Mutating a minibinder against a DUF2199 protein

A tyrosine just past the end of a helix, with acidic loop residues around it, marks this site on a DUF2199 domain-containing protein from Alphaproteobacteria. Every structure and binding outcome here is a prediction, with no experimental measurement behind it.

Target sequence: MAKASSEPLSLDWGFGLPDEVFALPEAELDAQVRYDDDLCQWGDRYFIRCILPVPLKGQDDYFGWGAWAEVEAEVFQRYLDLYEEDGREEPAHPAKLANRLAPYPGTTLGTRLLIQFQTPDERPTLTLLEGDKSRLAEEQREGIDAARHHEILAVLEG

Starting binder, 64 residues: LLSGSRIPFPLVYESQDDGEWYLFIILEDEDGDRYMVKYRLDDDDDDDDDDLELFEYRRVRRRR

Structure prediction before any mutation:
């Protein structure tokens, strides 16, 4: 363990399920939910695993939240139609954040977003709405510095 | 929760491209290779119960 070998800060943090699905008792999860790494259906509710990027100031990179977005059935159908196609020409669609991101005040669950489909090698990306004044939205627009990046990781690892 | 579980996955959905119904499945073999499989649910009623017509079967990569 040498000073020169300090590990770089983690660039992502991911969720395995939408928060509301994760909270289900296991018997209900097994009976009512269909999901894999990318897709989740719970009854008539539909969720897609996405990246919510937060730019890192001074770097050509971002801190990526691997988070779920809840979408209407029509958006989910479109994603399945395009699952192996380049989706970058699709218009962005409305969505809601389906995870609570602990470093942010209040709850982020239910925050309105836009989902942008990408290539088949990439998860869709989530962008907060232009008028959103939350800390998450401000940080996504402006980026975070190293001190804030450390702070976020401290909360997550905490 | 850094990764999802592998609870059974076929989904039934209506395609916006053609209005047909599909069974959508992601499979993973023992080597970790993943495949997307779509079966069209039959819109001809004489074929019977199965009317699962293989529409597409492709090896896929994990998304990043």
């Amino acid at each position: 363990m040498a000073k020169a070998s300090s590990e770089p800060l983690s660039l992502d943090w991911g969720f395995g399920l939408p928060d509301e699905v994760f909270a289900l008792p296991e018997a209900e999860l097994d009976a009512q939910v269909r999901y894999d790494d990318d897709l989740c259906q719970w009854g008539d509710r539909y969720f897609i695993r996405c990246i919510l990027p937060v730019p890192l100031k001074g770097q050509d990179d971002y801190f990526g939240w691997g988070a779920w977005a809840e979408v209407e059935a029509e958006v989910f159908q479109r994603y399945l139609d395009l699952y192996e196609e380049d989706g970058r020409e699709e218009p962005a669609h409305p969505a809601k954040l389906a995870n609570r991101l602990a470093p942010y005040p209040g709850t982020t669950l239910g925050t309105r977003l836009l989902i942008q489909f990408q290539t088949p090698d990439e998860r869709p990306t989530l962008t907060l709405l232009e008028g959103d004044k939350s800390r998450l939205a401000e940080e996504q627009r402006e980026g975070i510095d190293a001190a804030r990046h450390h702070e976020i990781l401290a909360v997550l690892e905490g | 929760l850094l990764s999802g579980s592998r609870i059974p996955f076929p989904l039934v959905y209506e395609s916006q491209d053609d209005g047909e119904w599909y069974l959508f499945i992601i499979l993973e073999d023992e080597d970790g290779d993943r495949y997307m499989v779509k079966y069209r649910l039959d819109d001809d009623d004489d074929d019977d119960d199965d009317d699962l017509e293989l529409f597409e079967y492709r090896r896929v990569r994990r998304r990043r």

The tyrosine is target Y83, and binder F24, I26 and M36 lie against it. The binder's first strand and the following loop meet the target helix spanning E74 to D81, while its arginine-rich tail reaches the target loops at D36 to D38 and P120 to R123. Each trial mutates the template, meaning the best binder so far.

Trial 1 is R62H+R63F. Binder R62 forms a salt bridge with target D37, while R63 pairs with target D38 and E84 and hydrogen-bonds to Y79 and the Y83 and P120 backbones. The binder bearing both mutations is predicted to stick less well than the template, which stays. H62 only grazes D37, and F63 rests on target D121 and E122 without the arginine's polar bonds. Removing positive charge beside acidic loops is the likely cost.

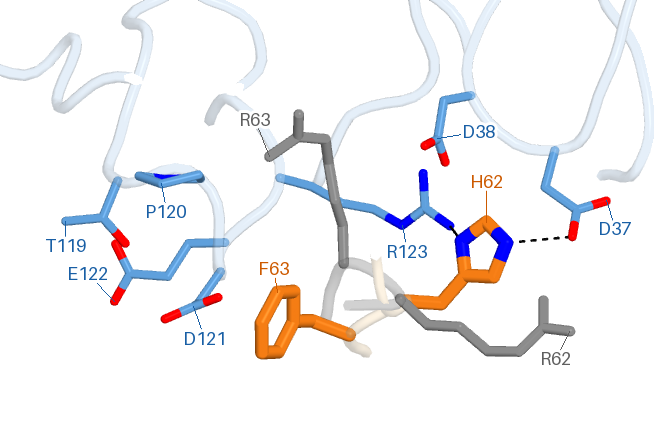
R62H+R63F near target D37, D38, D121 and E122, with old side chains gray, new ones orange and target residues blue. In every panel, a dashed line is a polar contact in that particular model; the discussion ignores those that don't recur across predictions.

Trial 2 is S5H+D17N+K38E. S5 brushes target Y35 and D36, D17 pairs with target R78 while lying against D81, and K38 hydrogen-bonds to the target L80 backbone. Due to these mutations, the modelled interaction is severely undermined, and they are dropped. No reliable pose emerges. The lost ion pair or the charge reversal facing an acidic surface could each be responsible.

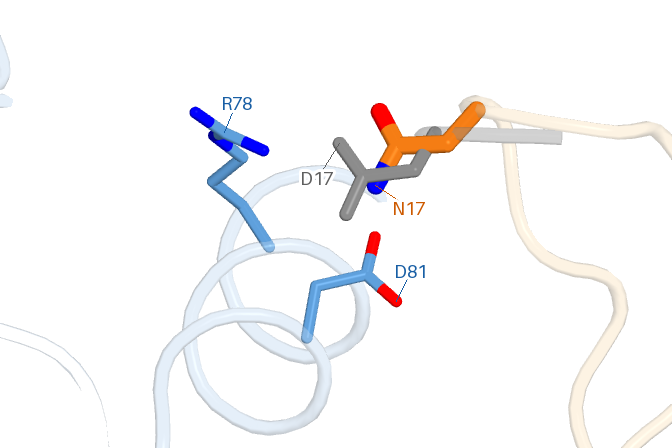
D17N overlaid on the template pose, with target R78 and D81.

Trial 3 is G4N+R63K. G4 hardly reaches target D37, and R63 holds its polar network around target D38, Y79 and E84. If you make these mutations, predicted binding goes up, and this becomes the template. N4 has no lasting contact. K63 lies against target D38, Y83, E122 and R123 and keeps the P120 backbone hydrogen bond, but loses the salt bridges. The contacts do not explain the gain, and neither mutation can be credited alone.

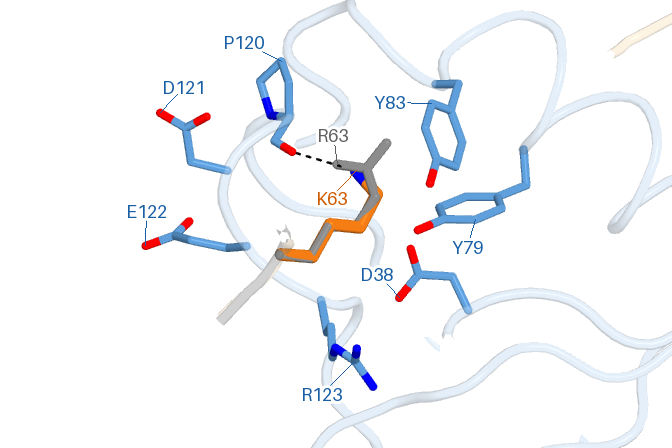
R63K among target D38, Y79, Y83 and P120 to R123.

Trial 4 is D17I+V60I+R62P. D17 pairs with target R78, V60 leans on target E84, and R62 pairs with target D37. Against the target, this form is computed to perform far worse than the template and is discarded. It has no trustworthy pose. Losing ion pairs in separate parts of the interface is a plausible cause, and proline may also restrict the tail.

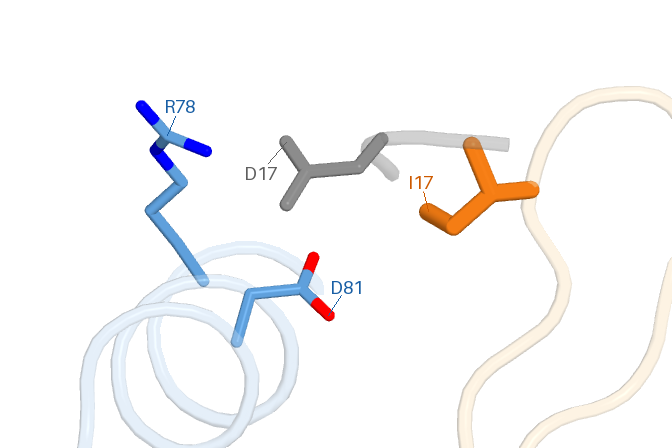
D17I placed on the template pose beside target R78 and D81.

Trial 5 is F24N, on the second strand, where the phenylalanine sits against target L39, L80 and Y83. With F24N, the binder ends up binding far worse in the prediction, so F24 stays. The complex cannot be placed with confidence. This lone mutation suggests that the hydrophobic patch needs a large nonpolar partner, a role that a small polar amide fills poorly.

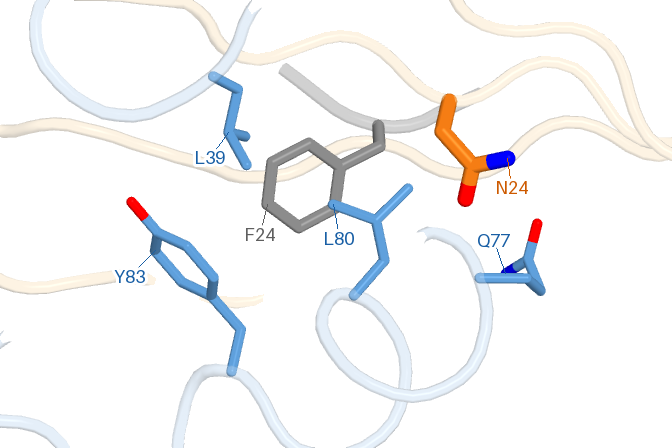
F24N with target L39, Q77, L80 and Y83.

Trial 6 is S5K+D17I+R58K. S5 has no stable contact in this template, D17 pairs with target R78, and R58, on the fourth strand, touches target E84. The binder bearing these mutations is expected to stick far less well, and the template stands. Its pose is unresolved. Every variant replacing D17 has fared badly, which hints that the R78 pairing matters, though other mutations always come with it.

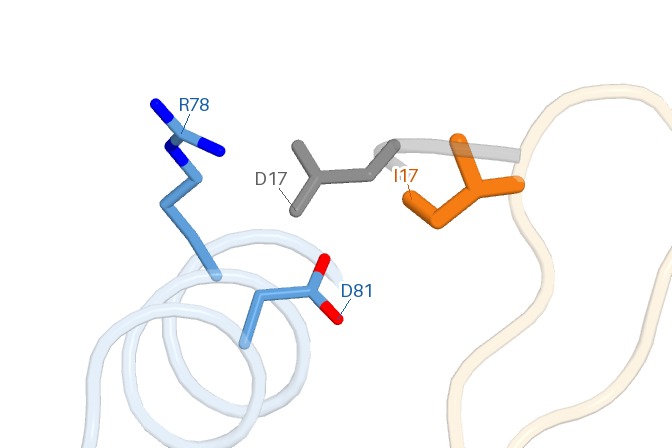
D17I superimposed on the template pose, with target R78 and D81.

Trial 7 is S15G, on the first strand, where the serine hydrogen-bonds to target D81. Due to S15G, the predicted interaction is greatly weakened, so serine stays. No dependable pose remains. Glycine has no hydroxyl to offer the carboxylate and may also loosen the strand, and either effect could account for the loss.

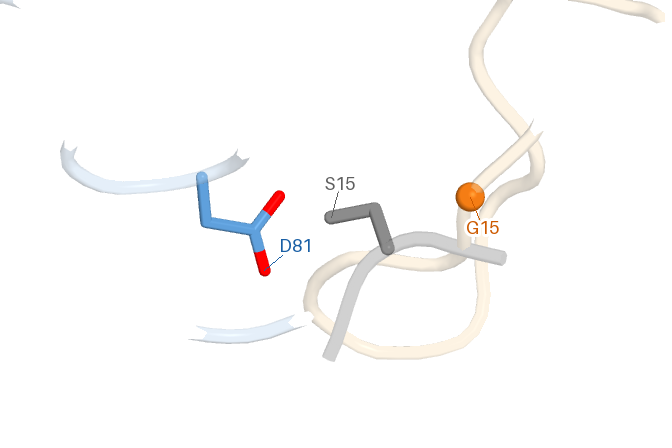
S15G beside target D81.

Trial 8 is R61N, in the tail, where the arginine now only skims target D121. If you make R61N, computed binding stays about the same, and the template is kept. N61 hydrogen-bonds to D121, while binder K63 loses contact with target R123. A positive charge appears dispensable at position 61.

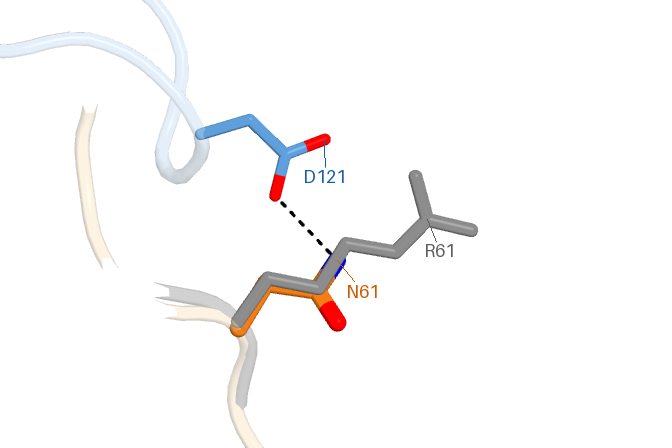
R61N beside target D121.

Trial 9 is N4G+V60I+K63R. N4 has no lasting contact, V60 touches target E84, and K63 sits among target D38, Y83, E122 and R123. Against the target, this form is predicted to perform worse than the template and is set aside. I60 still touches E84, and R63 recovers its salt bridges and its hydrogen bond to target Y79. As in trial 3, the richer polar network belongs to the less favored design, so the contacts leave the result unexplained.

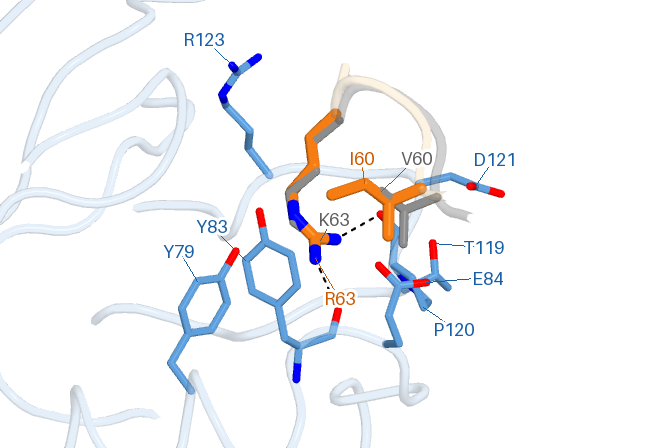
V60I+K63R with target Y79, Y83, E84, P120 and R123.

Trial 10 is K63W, replacing the lysine that lies between target D38, Y83 and E122 and bonds to the P120 backbone. As for K63W, the binder ends up with far worse modelled binding, and lysine stays. There is no credible pose. A bulky, uncharged indole probably suits this acidic niche poorly, in keeping with the F63 variant of trial 1.

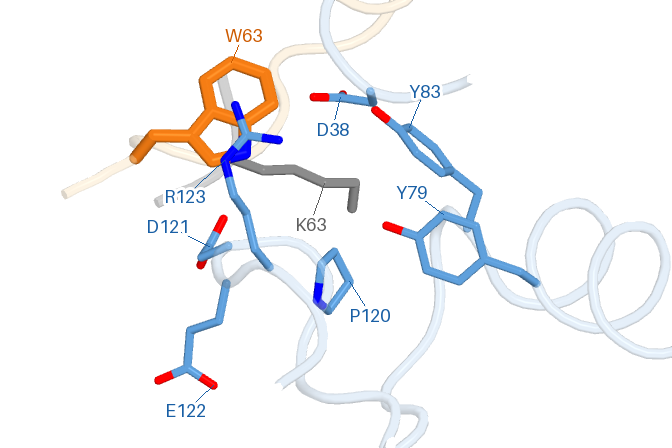
K63W among target D38, Y79, Y83 and P120 to R123.

Trial 11 is S3N+V60L+R61E. S3 grazes target D37, V60 rests on target E84, and R61 skims target D121. The binder bearing these mutations is predicted to stick far less well than the template and is dropped. L60 shifts to target Y83, binder R62 loses its salt bridge to D37, and binder Q16 loses its hydrogen bond to target Q77. Since neutral N61 is tolerated, repulsion between E61 and D121 is plausible, but the other mutations may contribute.

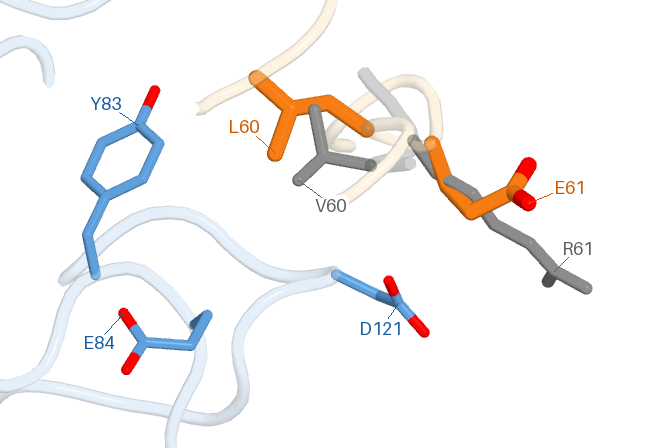
V60L+R61E with target Y83, E84 and D121.

Trial 12 is P10I, on the first strand, where proline scarcely meets target R34. Due to P10I, the computed interaction is reinforced, and this becomes the template. The I10 backbone hydrogen-bonds to target R34, binder P8 settles on target D36, and binder F9 reaches target C40 and F76. Proline lacks a backbone NH and distorts strands, so replacing it probably lets this stretch lie closer to the target.

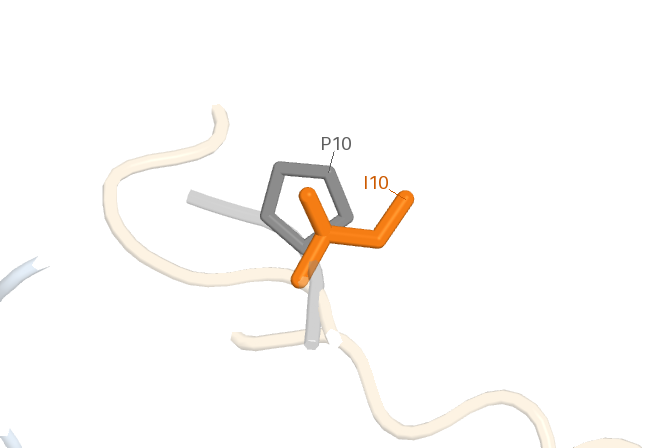
P10I, with no target residue near enough to draw.

Trial 13 is Y57E, at a fourth-strand position with no persistent target contact. If you make Y57E, predicted binding roughly stays put, and the mutation is not carried forward. E57 does not engage the target either, which likely explains the tolerance.

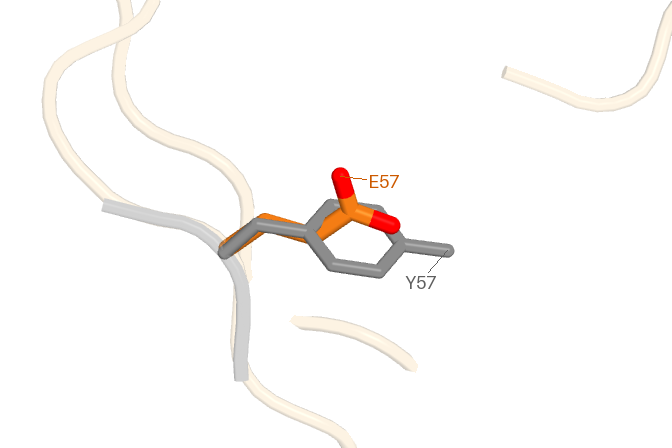
Y57E, with no target residue within drawing range.

Trial 14 is P8L+E14R+D42P. P8 touches target D36, E14 brushes target Q77, and D42 lies in a loop without steady contact. Against the target, this form is expected to perform better than the template and replaces it. L8 only grazes target Y35 and D36, R14 still just brushes Q77, and P42 stays unengaged. Binder Q16 gains contact with target R78, while binder R34 loses its salt bridge to D36. These shifts offer no clear explanation, though shedding negative charge may suit an acidic site.

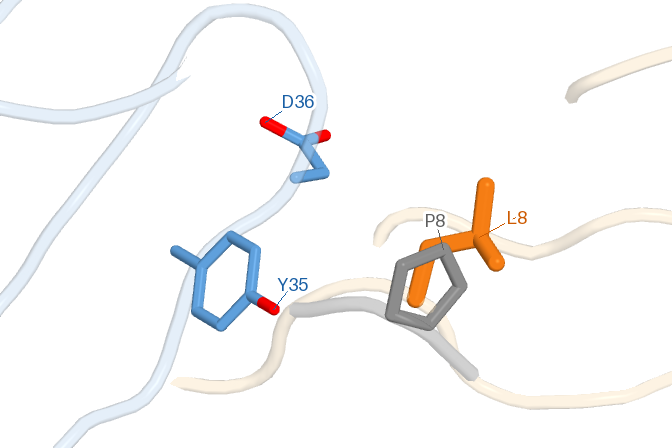
P8L beside target Y35 and D36.

Trial 15 is F9M+Y13F+Q16F. F9 nestles among target R34, Y35, D36, L39, C40 and F76. Y13 hydrogen-bonds to target D81, and Q16 bonds to the target E74 backbone and touches R78. With these mutations, the binder ends up with far worse predicted binding, so the template stays. M9 loses D36, C40 and F76. F13 keeps its packing but loses the D81 bond, and F16 loses the E74 bond and the R78 contact. Thinner packing and missing hydrogen bonds may both matter.

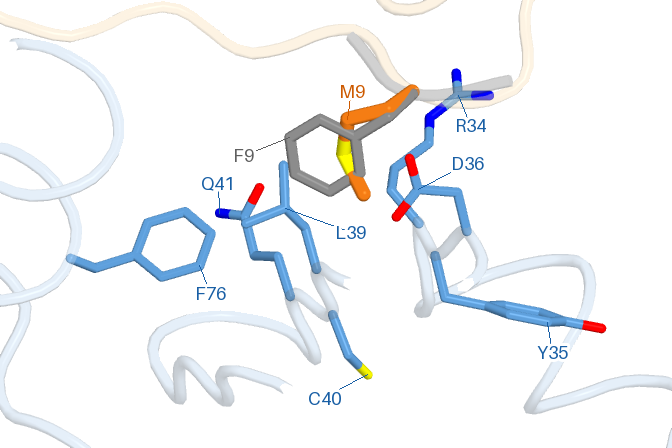
F9M among target R34, Y35, D36, L39, C40 and F76.

Trial 16 is L11Y+Y13W. L11 touches target F76, and Y13 lies along target Q77, L80 and D81. The binder bearing both is predicted to stick about as well as the template, which is retained. Y11 spreads onto target Q41, Y46, Q77 and L80, hydrogen-bonding to Y46 and Q77, and W13 preserves the D81 hydrogen bond. Binder Q16 loses its hold on target E74 and R78, perhaps offsetting the gains.

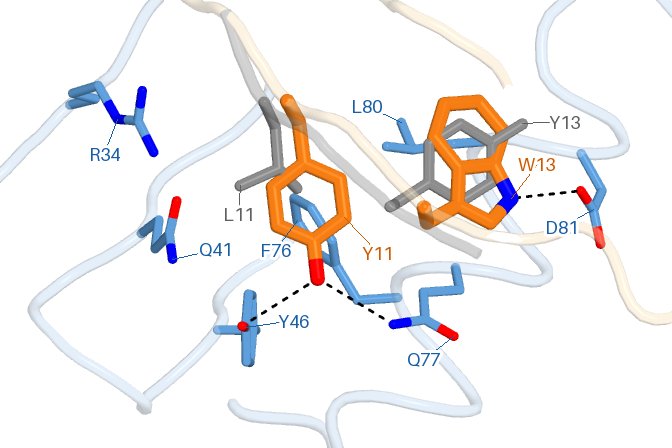
L11Y+Y13W with target Q41, Y46, F76, Q77, L80 and D81.

The best design is the template from trial 14, carrying G4N+P8L+P10I+E14R+D42P+R63K. It is predicted to bind far better than the starting binder, with a confidently modelled interface.

Final sequence: LLSNSRILFILVYRSQDDGEWYLFIILEDEDGDRYMVKYRLPDDDDDDDDDLELFEYRRVRRKR

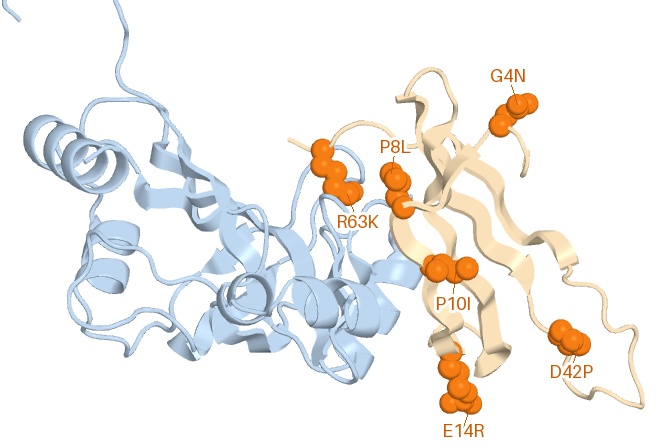
The whole final complex, with the target pale blue, the binder pale orange and side chains that differ from the start as orange spheres.

The predictions favor a binder that covers target L39, L80 and Y83 with a large hydrophobic side chain, F24, and offers target D81 a hydrogen bond from S15. They also favor isoleucine over proline at binder position 10, where the backbone bonds to target R34. Single mutations support each of these choices. Evidence from combined mutations suggests keeping aromatic F9, an aromatic hydrogen-bond donor at 13, polar Q16, and acidic D17 opposite target R78.

In the binder's tail, the predictions favor positive charge toward the acidic loops, especially a slender basic side chain at 63, with lysine preferred to arginine when accompanied by N4. They disfavor an aromatic ring at 63, asparagine at 24, glycine at 15 and, less certainly, acidic residues at 38 or 61. Extra contacts alone do not guarantee better predicted binding to this target.